# Side-chain substitutions in a minibinder against a Streptomycetaceae DNA-binding protein

The target was a DNA-binding protein from Streptomycetaceae, and the binder was a helical minibinder of 94 residues.

Target sequence: MSEASPRGTYLVIAEALRTEIEEGEGIETLPSEADMMRSHGVGRNTIRRALKVLEADGLVESAPGIGWRVARGEDRRSLAERMTDVIAEDSLSVGDTYPSEARLCERFGASRTAVRRVLAQMEGNGLLVTVHGKGRTVCALPTPTVRP

Starting binder sequence: SEEEDAGLPPERRERKRQLRALLREYERQGRLWERALERIIRRLAELLEEFGGDEGNEAFRREKARLERRIVQFEEQIAKINRDYRRTLRELAQ

In silico complex, binder last:
Amino acid sequence: MSEASPRGTYLVIAEALRTEIEEGEGIETLPSEADMMRSHGVGRNTIRRALKVLEADGLVESAPGIGWRVARGEDRRSLAERMTDVIAEDSLSVGDTYPSEARLCERFGASRTAVRRVLAQMEGNGLLVTVHGKGRTVCALPTPTVRP
Amino acid sequence: SEEEDAGLPPERRERKRQLRALLREYERQGRLWERALERIIRRLAELLEEFGGDEGNEAFRREKARLERRIVQFEEQIAKINRDYRRTLRELAQ
Repeated sequence: MSEASPRGTYLVIAEALRTEIEEGEGIETLPSEADMMRSHGVGRNTIRRALKVLEADGLVESAPGIGWRVARGEDRRSLAERMTDVIAEDSLSVGDTYPSEARLCERFGASRTAVRRVLAQMEGNGLLVTVHGKGRTVCALPTPTVRP
Repeated sequence: SEEEDAGLPPERRERKRQLRALLREYERQGRLWERALERIIRRLAELLEEFGGDEGNEAFRREKARLERRIVQFEEQIAKINRDYRRTLRELAQ
């Protein structure tokens, strides 16, 4: 019989919220802290820890007078969507150098860990390749995909 | 629309929702790539305005050709998105 969770409860909740934010369309606000406490059966400190994980990843922000909301910056897209769109936004074609990790962190206000995770996803999807001594290069132009 | 779907089996309703989401994403992507194409066309126009008439200059010819190749690549990307959009519309209509 194995232990149910090597993660703390707040990490499980953070992952559930991340999935909802990244898969949802047009989600702009989160339930209140009280609603989340009730829904997940946990205390306020646990909900706040979960939200802080998401805030560090650039997915949510605290809004004065409103509470927590999906990050606003005119950009409702997940970090993965935002980084994929860089190819078009920067007019990159196959063979062009993709921006560095440091520039992506600065551009999106995201942690290096979050940026690295998305870069690995983009490489796994065939959009980028790591070129020794040169960073990452665009391999293909993106094809739109949507998951329920 | 969800109202039009109300009498369909759950699996069919889910597929239609997926297709509508995909259409919206194709529209968004189409706009992104159209803007990318406009930027490259503008760069080419600026190059021609500043250096047009210097056709004997190898650096100018190389940059012009590079921009022209990108225009073709971006036009192909937009055409692919438009084909996928039309196919998705046909499937949604079924």

The site on the target comprised a helical segment around D85 to D90, the following loop through D96, and the proline-rich tail from L141 onward. The binder faced it with helices 2 and 3. All structures and binding changes described here were computational predictions, not experimental observations. Each design was built on and compared with the baseline, the best sequence up to that point.

## Design 1: E14K

In silico, E14K was not expected to alter affinity for the target. Neither glutamate nor lysine at this helix 2 position kept a steady contact with the target, which probably explained why the charge reversal was tolerated. The starting sequence remained the baseline.

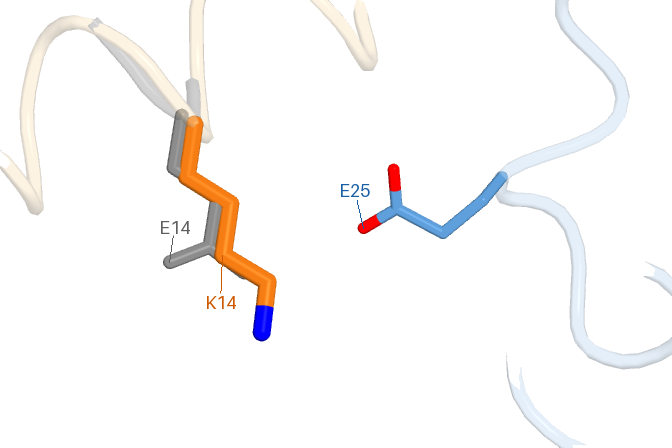
E14K and target E25, with the old binder laid onto the new pose, the old side chain in gray, the new one in orange and the target residue in blue. Dashes in these pictures mark polar contacts in a single prediction; some don't hold up in repeat predictions, and the text doesn't count them.

## Design 2: F74I

The sequence containing F74I was predicted to bind more loosely. On binder helix 3, F74 had rested against target loop residues S91, L92 and S93. The variant could not be placed reliably, so its contacts were unknown, but a shorter, branched isoleucine plausibly covered less of the loop than a flat ring. F74 was retained.

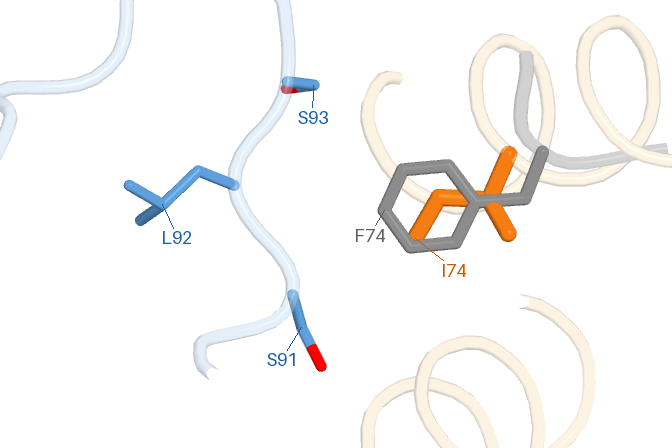
F74I with target S91, L92 and S93.

## Design 3: A36Y

The A36Y variant's computed affinity appeared far lower than the baseline's. The methyl group of A36, on binder helix 2, had sat against target S91. No trustworthy pose emerged for the variant, although one likely reading was that tyrosine was too bulky for such a close approach. Alanine stayed.

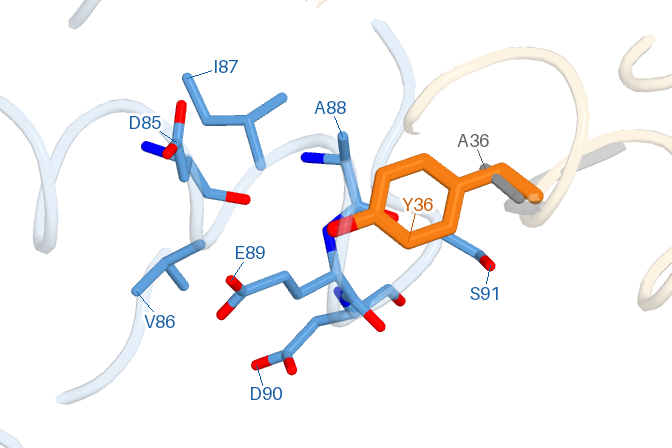
A36Y laid onto the earlier design's pose, with target residues D85 through S91.

## Design 4: Q77E

The predicted outcome of Q77E was a strongly destabilized complex. Q77, on binder helix 3, had touched target L141 and hydrogen-bonded to the backbone of target P142. The variant's pose was uncertain. Glutamate resembles glutamine in shape but cannot donate a hydrogen bond to a backbone carbonyl, which may have accounted for the loss. The substitution was dropped.

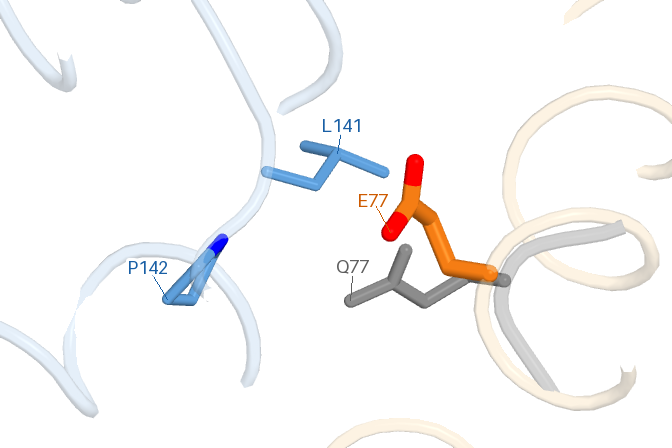
Q77E laid onto the earlier design's pose, with target L141 and P142.

## Design 5: L22N

In silico, L22N was expected to raise affinity greatly. Leucine at this helix 2 position had contacted target V146. Asparagine kept that contact and added a hydrogen bond to the backbone of target R147.

Nearby, binder R15 gained a hydrogen bond to the backbone of target P148, while binder Q18 and Y26 gained contacts with target R147 and V146, respectively. An extended tail exposes backbone groups that an amide can pair with and leucine cannot, so the new bond may have helped seat the tail along the helix. The L22N design became the baseline.

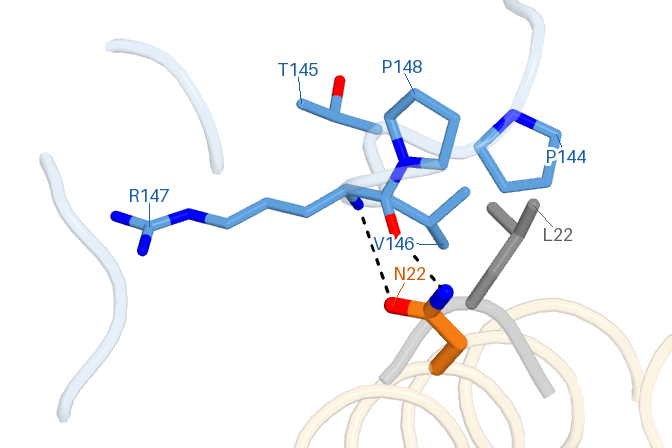
L22N with target residues P144 through P148.

## Design 6: W33Y

The sequence containing W33Y was modelled as binding far more loosely. W33, on binder helix 2, had bridged I87 and A88 in the target's helix and L141 and P142 in its tail. Tyrosine reached only A88 and P142, suggesting that its single ring was too small for this nonpolar patch.

Binder A36 and R39 also lost hydrogen bonds to target S91, and binder R70 lost one to target S93, although binder Q73 gained one to the backbone of target V94. W33 was kept.

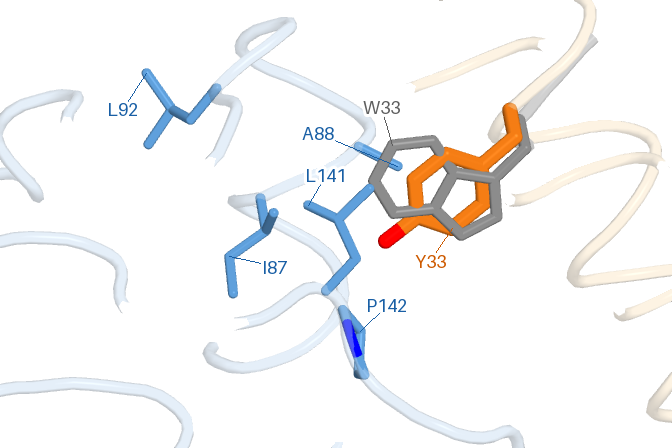
W33Y with target I87, A88, L92, L141 and P142.

## Design 7: R70K

The R70K variant's predicted affinity appeared higher than the baseline's. On binder helix 3, arginine had formed a salt bridge with target D96 and had both touched and hydrogen-bonded to target S93. Lysine preserved the salt bridge but bonded to the backbone of target S91 instead, and binder Q73 gained a hydrogen bond to the backbone of target V94. The slimmer cation may have fitted the loop more comfortably. R70K joined L22N in the baseline.

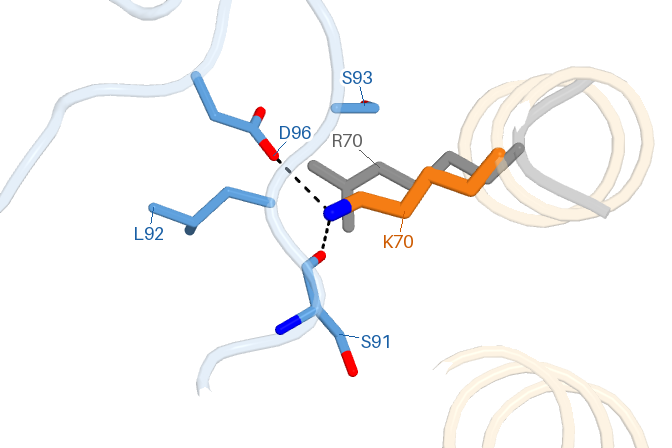
R70K with target S91, L92, S93 and D96.

## Design 8: R15Q, K70V and F74S

The computed outcome of R15Q, K70V and F74S together was a much less stable complex. On helix 2, Q15 lost arginine's hydrogen bond to target P148. On helix 3, V70 touched target S91 but gave up the hydrogen bond there and the salt bridge to target D96. S74 retained none of phenylalanine's contacts with target S91, L92, S93 and L141.

The pose shifted, giving binder L32 and Q73 new contacts while binder W33 lost target I87. No single substitution could be blamed, and none was carried forward.

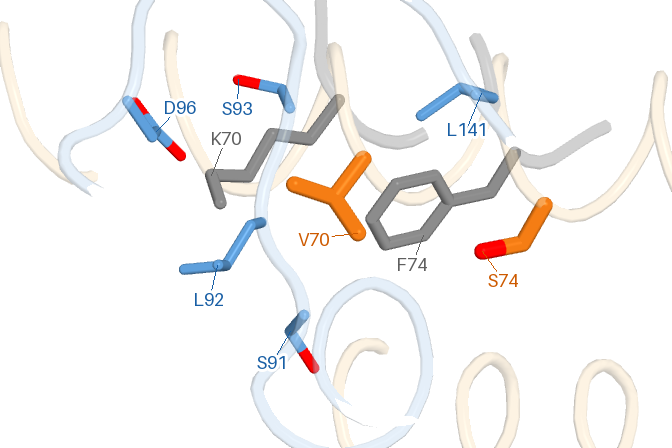
K70V and F74S with target S91, L92, S93, D96 and L141.

## Design 9: F74Y

In silico, F74Y was expected to lower affinity. Tyrosine still touched target S91 and added hydrogen bonds to the backbone of S91 and L92, but it lost the packing against target L92, S93 and L141. Binder A36 and Q73 also lost their hydrogen bonds to the loop. Together with F74I, this suggested that phenylalanine's particular fit mattered more than added polar bonds. The baseline was unchanged.

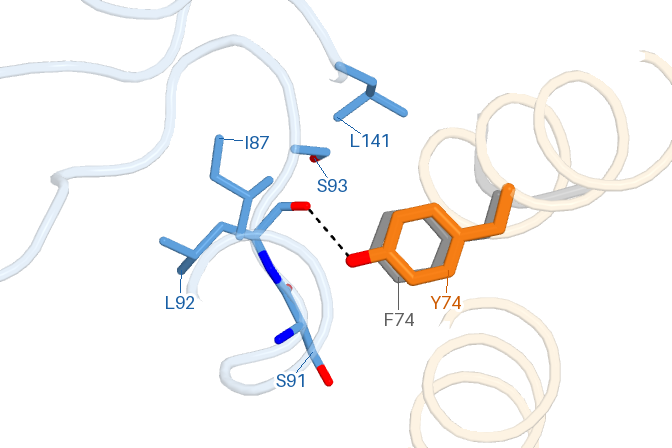
F74Y with target I87, S91, L92, S93 and L141.

## Design 10: Q18E

The sequence containing Q18E was predicted to bind about as tightly as the baseline. Both side chains at this helix 2 position lay against target R147, which binder N22 now also packed against. Despite the opposite charges, no salt bridge appeared, perhaps because water competed well at the end of the tail. Q18 stayed.

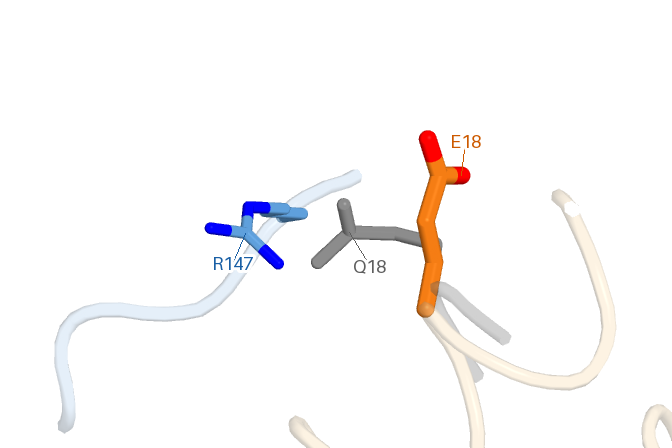
Q18E with target R147.

## Design 11: N22Y, F74Y and Q77V

The variant combining N22Y, F74Y and Q77V appeared to have far lower computed affinity. Binder Y22 lay along target V146, R147 and P148 without asparagine's backbone hydrogen bond, and binder R15 and Q18 lost their tail contacts. Binder V77 still touched target L141 but could not bond to P142. Binder Y74 bonded to the backbone of target L92 but packed only against S91 and L141.

Losing hydrogen bonds along the tail plausibly added to the cost seen for F74Y alone, though the shares of N22Y and Q77V could not be separated. All three were discarded.

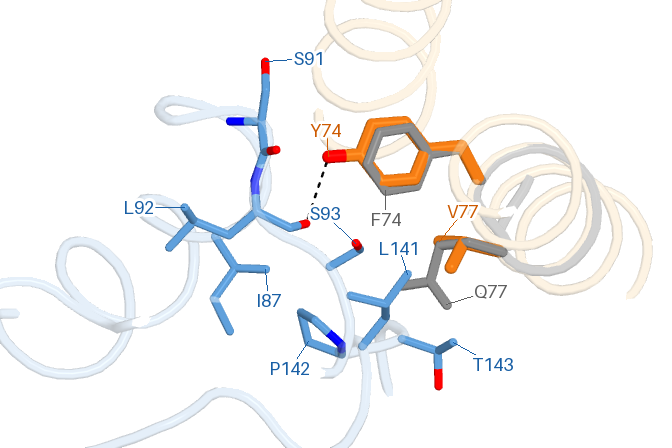
F74Y and Q77V, with the old binder laid onto the new pose, beside target I87, S91, L92, S93, L141, P142 and T143.

## Design 12: Q18W, L32M and W33V

The modelled outcome of Q18W, L32M and W33V was a sharply destabilized complex. On binder helix 2, Q18 had touched target R147, L32 had touched target D85, and W33 had spanned the nonpolar patch. The variant had no dependable pose from which to read new contacts. Removing tryptophan was a reasonable suspect given W33Y, but this design did not isolate it. The baseline stood.

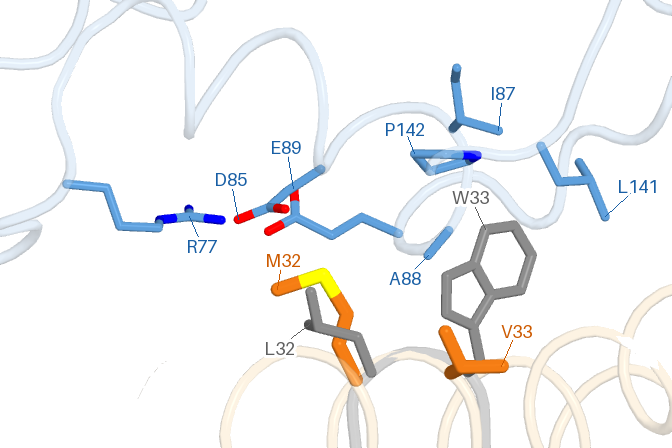
L32M and W33V with target R77, D85, I87, A88, E89, L141 and P142.

## Design 13: Y26W

In silico, Y26W was expected to reduce affinity. Tyrosine on binder helix 2 had rested on target P144 and V146. Tryptophan kept both and added T145, while binder L32 gained contacts with target A88 and E89. Binder Q73 lost its hydrogen bond to target V94, but the contacts did not clearly explain the result. Y26 was retained.

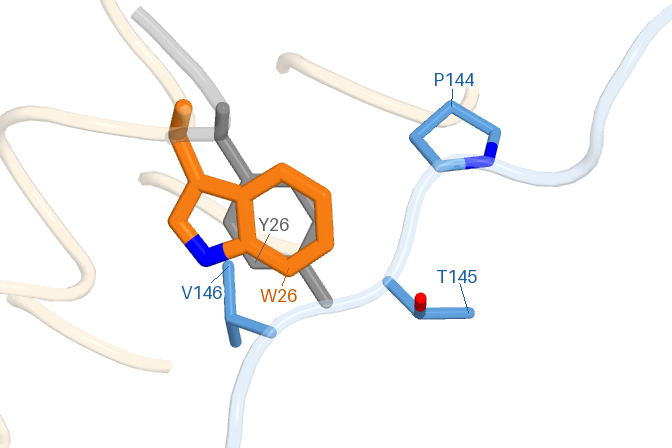
Y26W with target P144, T145 and V146.

## Design 14: Q29V, E38A and I40T

The sequence containing Q29V, E38A and I40T, all on helix 2, was predicted to bind more tightly. V29 gave up glutamine's hydrogen bond to target D85 but stayed against target P144. Position 38 had no steady target contact before or after, and T40 only grazed target S91, where isoleucine had packed. Binder Q73 gained packing against target V94, while the backbone of binder A36 lost its hydrogen bond to target S91.

Valine may have suited the nonpolar proline ring, but the contacts offered no clear explanation, and no substitution was tested alone. All three entered the baseline.

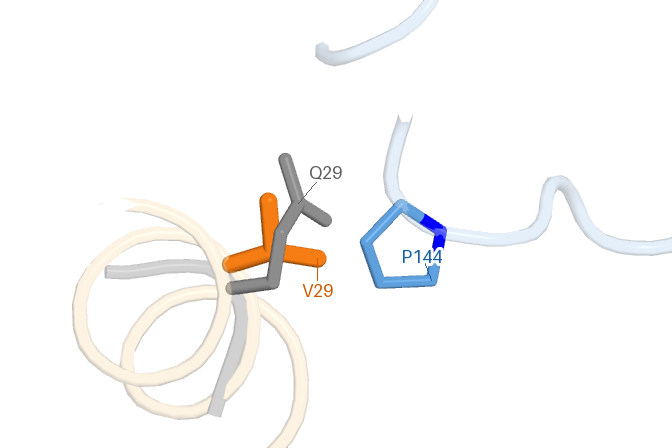
Q29V and target P144, with the old binder laid onto the new pose.

## Design 15: W33E

The W33E variant's predicted affinity appeared far below the baseline's. Glutamate lost target I87 and merely brushed A88, L141 and P142, and binder A36 lost its contact with target S91. New contacts from binder E25 to target P144 and T145 did not compensate. As with tyrosine, a smaller side chain probably left the nonpolar patch poorly covered, here with the added burden of a charge. W33 stayed.

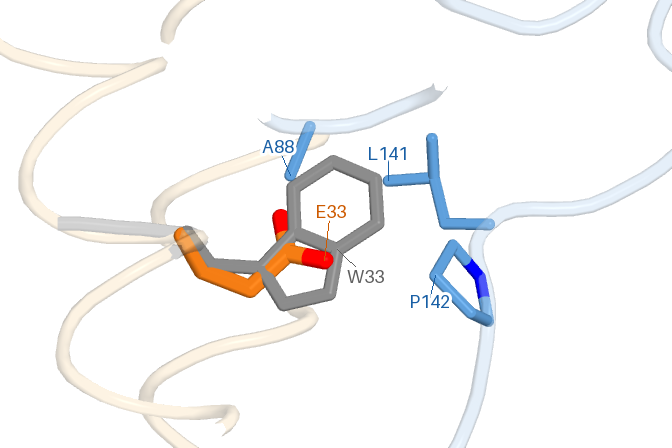
W33E and target A88, L141 and P142, with the old binder laid onto the new pose.

## The final baseline

Design 14 was the best overall, carrying L22N, Q29V, E38A, I40T and R70K. Its predicted binding was far better than that of the starting sequence, and its interface was modelled with confidence.

Final binder sequence: SEEEDAGLPPERRERKRQLRANLREYERVGRLWERALARTIRRLAELLEEFGGDEGNEAFRREKARLERKIVQFEEQIAKINRDYRRTLRELAQ

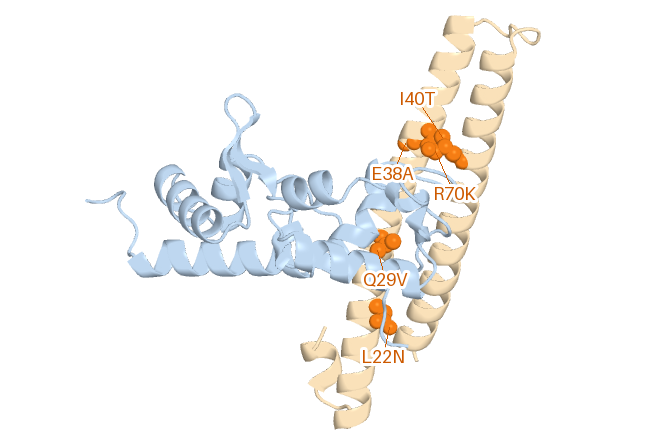
The whole final complex, with the target in pale blue, the binder in pale orange and side chains that differ from the start as orange spheres.

## What this target wanted from a binder

At the center of the interface, the predictions favored tryptophan at binder position 33, bridging the target's helix and tail, and phenylalanine at 74, covering target S91 to S93 and L141. Along the tail, they favored neutral amides at binder positions 22 and 77 that hydrogen-bonded to exposed backbone, supported by binder R15 and Y26.

Beside the target's loop, they favored a small alanine at binder position 36 and lysine over arginine at 70, paired with target D96. Binder V29, A38 and T40 were favored as a set, while the charge changes tried at 14 and 18 made little difference.

The predictions argued against a smaller or charged residue at binder position 33, bulk at 36, an acid at 77, tryptophan at 26, and isoleucine or tyrosine at 74. Extra contacts did not reliably improve predicted binding, and the favored designs kept both the central aromatic packing and the hydrogen bonds to the tail's backbone.